# Mutating a minibinder against a Bradyrhizobium lipoprotein

The starting design is a 68-residue minibinder with two helices joined by loops and a short strand. Its target is an ABC-type transport auxiliary lipoprotein component domain-containing protein from an unclassified Bradyrhizobium, possibly just one domain of it.

Target: MRHDLLIDLRRFEIVLGTQPRAIISFSAKIVDQNGQVKVAKILDDSEEMTSLTPPEAAAAFDRAFGALARELVMWVAATD

Starting design: SPPSPAETAAEIRELRAEFRAFIEEVYEERKAEAERSGSIVIGKLTPRLREIILRYIDLLAELEAQLR

In silico complex, binder last:
């Protein structure tokens, strides 16, 4: 990474209820070589779970993580 | 020599597998607490989780650059 990327995890949980959902939320900050925050963004994704099992939990979070990672890579590239 | 797209893709697959294994392990540990809170908290900002996230982002960016 050409600049430092600071990640703060906001939510990383399964919310129960009628439709269980896997939620990831984090903030990302791009920091220049002087330590100044250049830009910041909050990224969220929510994925429905088809069952309350360990494999489905892993699958739902993997989908969320994949979506957020792609979005973050695009955002970092656009900011450079 | 620089890594190939195949090598980068393999490392991404490995990180995603590590991520999934982490989720399954923590889910089993914490599902009993859900009755009190209405949620199952999977992660805190641990050094391990932070490193998985950052390494994955770096590898995706590298793979994208390699395929241009």

The binder's first helix lays F19, I23 and Y27 along a hydrophobic stretch that includes target F12, P54 and F61, while its R16 and R20 form salt bridges with target D62. The connecting segment pairs backbone to backbone with a target strand, and the second helix covers target F65, A69 and V73.

All structures here are predicted, and each mutation's effect is inferred from a model's assessment of the interface, not measured. Mutations are always in the binder.

## I42L, I57W and E64D

Computed binding goes down from the starting design. L42 preserves the backbone bond to target F12, and W57 reaches beyond target L72 to R2, L5, V73 and V76, while D64 loses a faint touch on target V73. The contacts don't explain the decline.

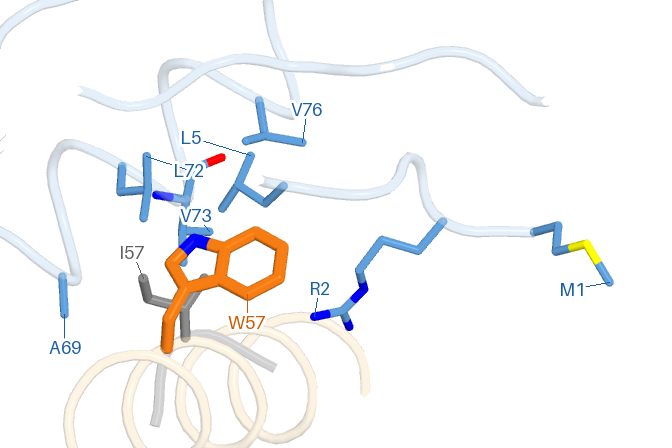
I57W near target L5, L72 and V73, with the old side chain gray, the new one orange and target residues blue. Each close-up shows one of several predicted models, with close polar atoms joined by dashes; some don't hold up in repeat predictions, and the text doesn't count them.

## Y27H and K44V

This pair also sends computed binding down. The smaller, more polar histidine loses tyrosine's contact with target I14 and its hydrogen bond to the target L52 backbone, although binder K31 picks up that bond. Position 44 only grazes the target either way, making H27 the likelier cause.

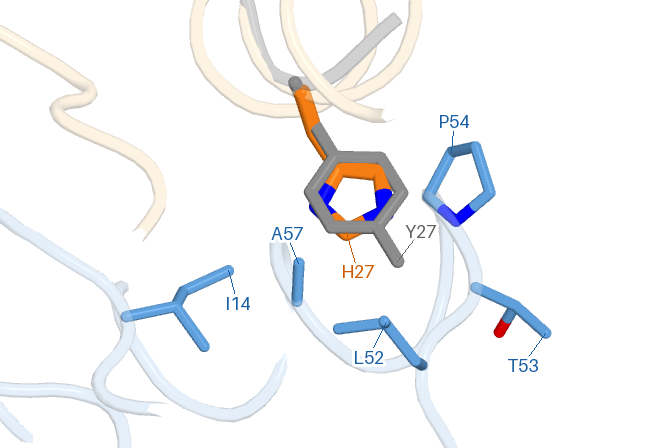
Y27H beside target I14, L52 and P54.

## I40E, I42Y and Y56L

Computed binding holds about level. The strand pairing slips, with binder position 40 moving from target I14 to L16, and position 42 from target F12 to I14. L56 keeps target F65 but loses A69. The shifted pairing seems tolerated, but the starting design remains the best so far.

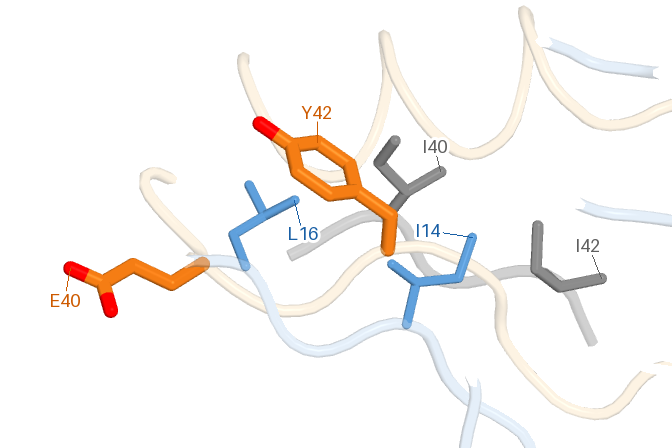
I42Y and I40E by target I14 and L16, with the old binder laid onto the new pose.

## I40Y, L49Q and L60F

Computed binding goes down sharply. The original side chains lie against target I14, F12, and A69 with V73, respectively. The variant cannot be placed reliably, so crowding by the new rings, or a polar glutamine against target F12, are only possibilities.

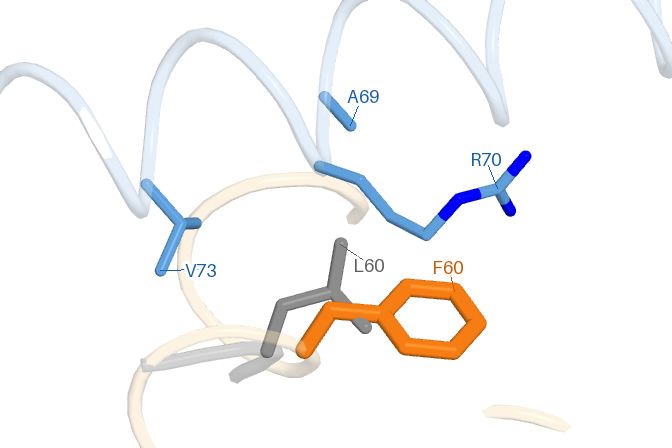
L60F near target A69, R70 and V73, with the variant laid onto the earlier design's pose.

## I23V, S39R and I53W

Computed binding goes up, and all three mutations carry forward in the best design so far. V23 keeps isoleucine's partners. R39 adds a salt bridge to target E13, despite lying near the positive target R11. On the second helix, I53 meets only target F65, whereas W53 also reaches target I7 and F26. Both charge pairing and fuller hydrophobic contact may contribute.

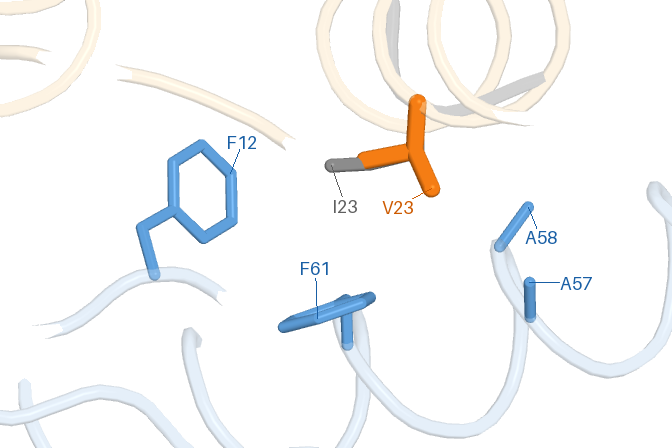
I23V among target F12, A57, A58 and F61.

## R20Q and W53R

Against the new best, computed binding goes down. Neutral Q20 cannot keep the salt bridge to target D62. R53 loses target F26 and brings a charge up against hydrophobic target I7 and F65. Either change could be costly.

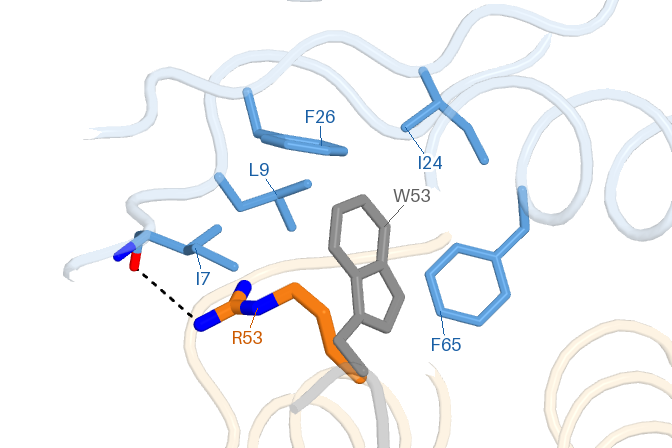
W53R facing target I7, F26 and F65.

## R20Q and Y27F

Here computed binding is essentially unchanged. Q20 again gives up its salt bridge. F27, lacking a hydroxyl, trades the hydrogen bond to target L52 for nonpolar contact with it. Neither polar interaction looks essential, which points to W53R in the previous design. The pair is not kept.

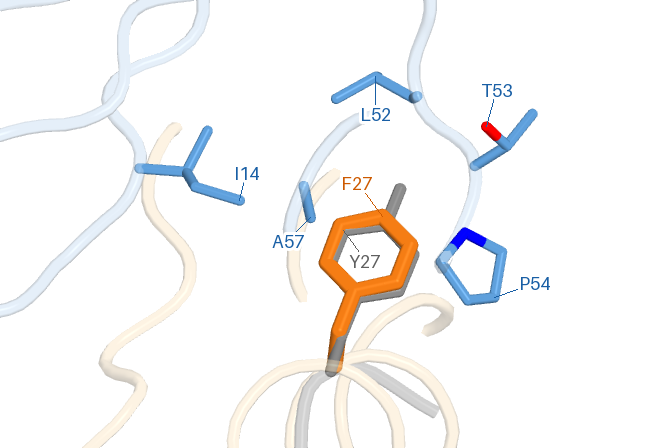
Y27F alongside target I14, L52 and P54.

## Y27F and L60E

Computed binding goes down with this pair. F27 sits as it just did, but E60 only skims target R70 and V73, where leucine rests against both and target A69. Losing that nonpolar cover probably outweighs any attraction to the arginine.

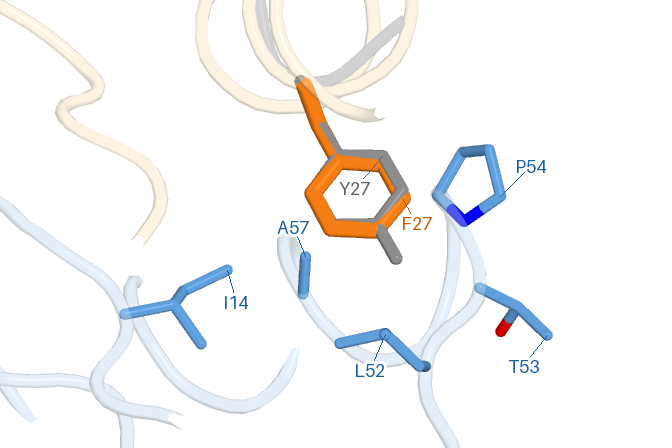
Y27F with target L52, T53, P54 and A57.

## F19L and E24D

Computed binding goes far down. In the best design so far, F19 nestles among target F12, F61 and F65, and E24 lies along target P54, P55 and A58. Both replacements are shorter and may undermine the first helix's fit, but the variant's position is too uncertain to tell.

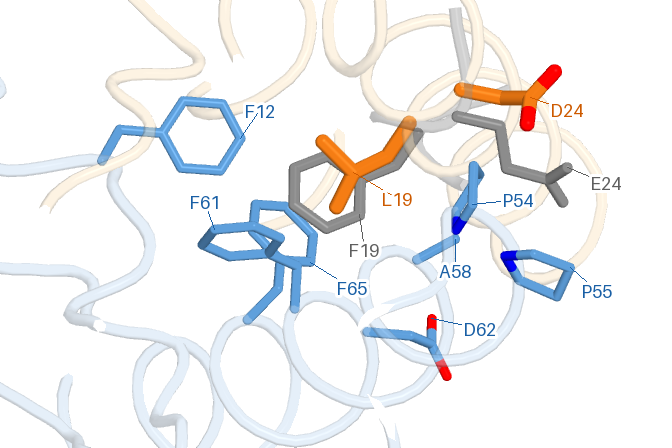
F19L and E24D near target F12, P54, F61 and F65.

## R20Q, K31V and W53R

Together, these take computed binding down. Position 31 makes no lasting contact before or after. The other two repeat their earlier losses, the salt bridge to target D62 and the contact with target F26, adding to the suspicion that arginine suits position 53 poorly.

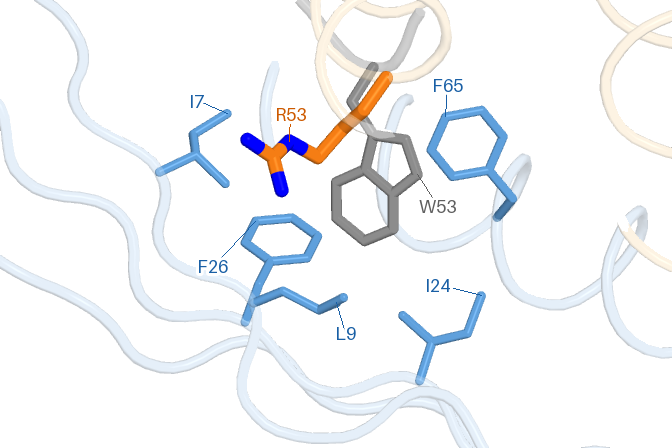
W53R amid target I7, I24, F26 and F65.

## V23A and Y27M

Computed binding goes down steeply. A23 no longer reaches target F12 or A57, and flexible M27 loses target T53 and the hydrogen bond to target L52. A backbone bond between binder G43 and target F12 also disappears. Trimming neighboring turns of the helix plausibly leaves this hydrophobic stretch underfilled.

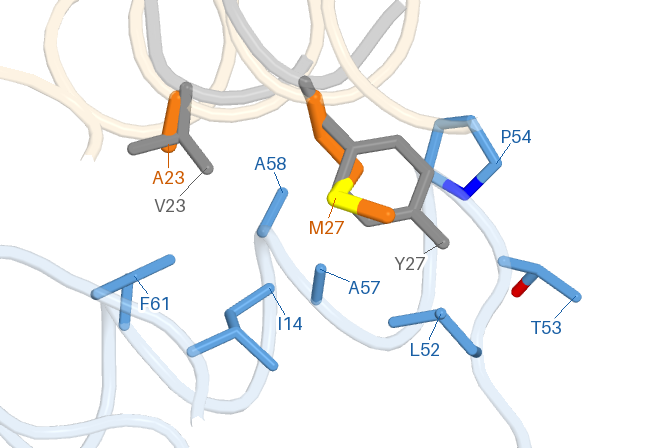
Y27M and V23A against target I14, P54, A57 and F61.

## R16V, F19L and F22M

With these first-helix mutations, computed binding goes down. V16 forfeits the salt bridge and hydrogen bond to target D62. L19 retains target F65 but loses F12, F61 and D62, while M22 still meets target F12. The polar and aromatic losses cannot be separated here.

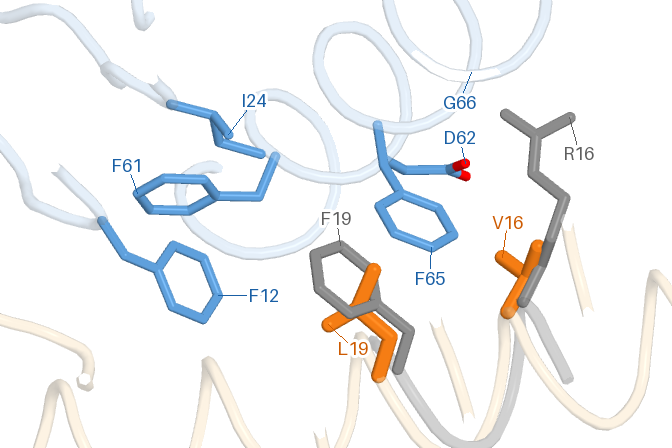
F19L and R16V around target F12, F61, D62 and F65.

## F22P, L45V and Y56R

Computed binding goes down. P22 loses target F12, and proline may also distort the helix. In the loop, V45 falls short of target L9. R56 leaves target A69 and forms a salt bridge with target D62, but binder R20 loses its own, so the bridge merely changes hands.

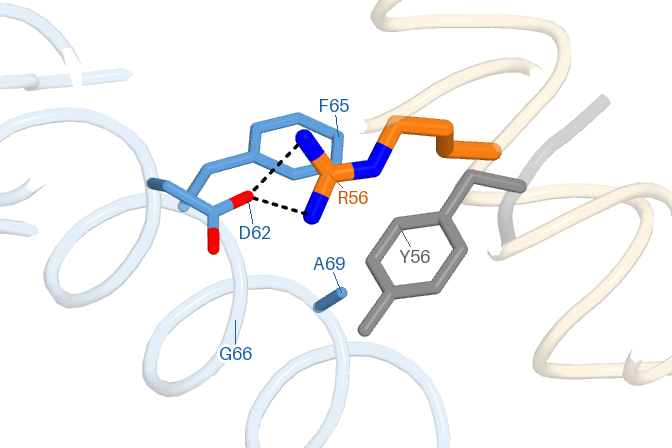
Y56R next to target D62, F65 and A69.

## R20V and E64K

Computed binding goes down by a large margin. V20 stays against target A58 and D62 without a salt bridge, and K64 settles onto target V73. Glutamine loses the same bridge in a design that holds level, so the contacts don't account for this drop. Valine's poor fit in helices or the charge reversal at 64 might.

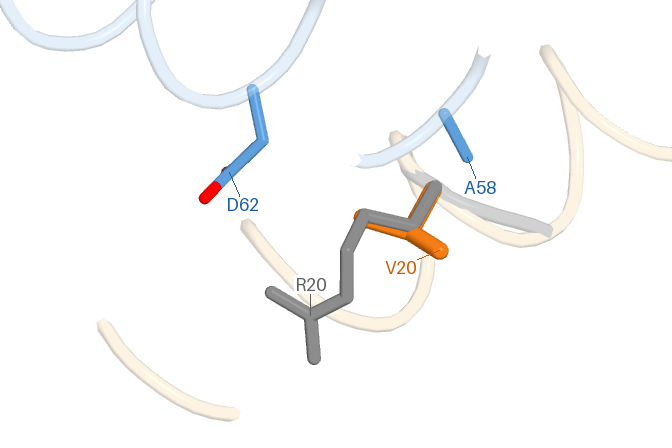
R20V beside target A58 and D62.

## Y27F and A34G

Computed binding goes up, making this the best design so far. F27 rests against target L52, whose backbone now bonds with binder K31. G34, like alanine, only brushes target L16, but binder E35 gains contact there. Since Y27F brings no gain in its other pairings, glycine may help the helix end adjust, though neither mutation is tested alone.

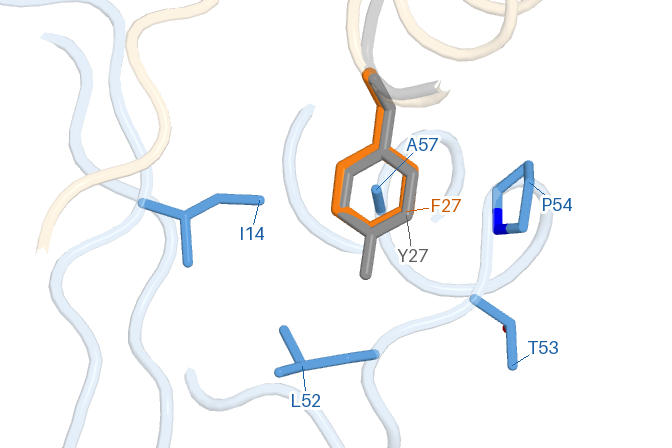
Y27F bordered by target I14, L52, P54 and A57.

## R20K, L49Q and R50K

Computed binding goes down heavily. K20 keeps arginine's contacts, but on the second helix Q49 leaves target F12 and K50 loses the hydrogen bond to the target I7 backbone. Both designs containing L49Q fare very poorly, which suggests, without proving, that the leucine matters.

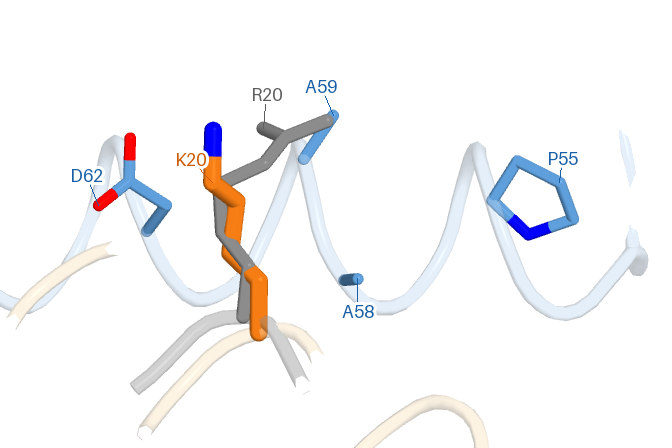
R20K near target A58 and D62.

## E35R and W53R

These mutations bring computed binding down. R35 has only a loose touch on target L16. W53 by now sits among target I24, F26, F65 and L68, whereas R53 hardly engages the target. A charged side chain again seems a poor match for this oily pocket.

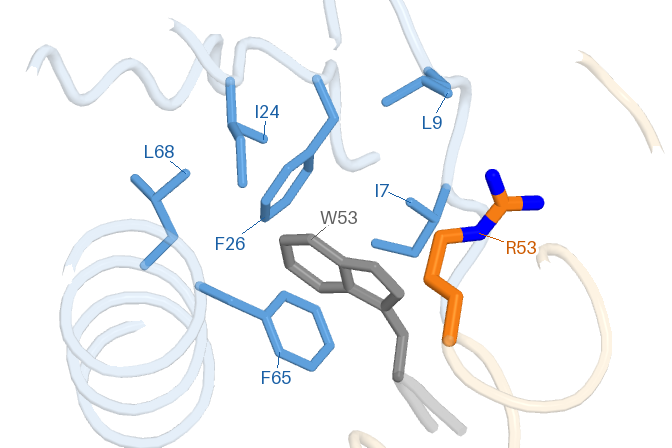
W53R with target I24, F26, F65 and L68.

## What this target wants

The best design overall carries I23V, Y27F, A34G, S39R and I53W. Its computed binding is up from the start, and its interface is predicted with confidence.

Final design: SPPSPAETAAEIRELRAEFRAFVEEVFEERKAEGERSGRIVIGKLTPRLREIWLRYIDLLAELEAQLR

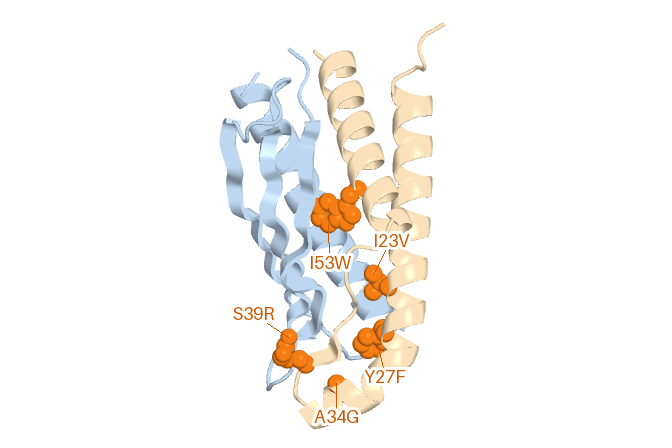
The final complex, with the target pale blue, the binder pale orange and side chains that differ from the start as orange spheres.

The predictions favor a broad hydrophobic face, though mutations always come in groups, so each position's role is an inference. On the binder's first helix, that means phenylalanine at 19 for target F12, F61 and F65, valine or isoleucine at 23, and phenylalanine or tyrosine at 27 beside target P54. On the second, it means leucine at 49 for target F12, tryptophan at 53 for the pocket around target F26, and leucine at 60 for target A69 and V73.

Around that core, the favored designs keep the backbone pairing with the target strand, arginines at 16 and 20 near target D62, and arginine at 39 opposite target E13. The predictions argue against charge at binder positions 53 and 60, glutamine at 49, and smaller side chains at 19 or at 23 and 27 together when they shrink as far as alanine and methionine.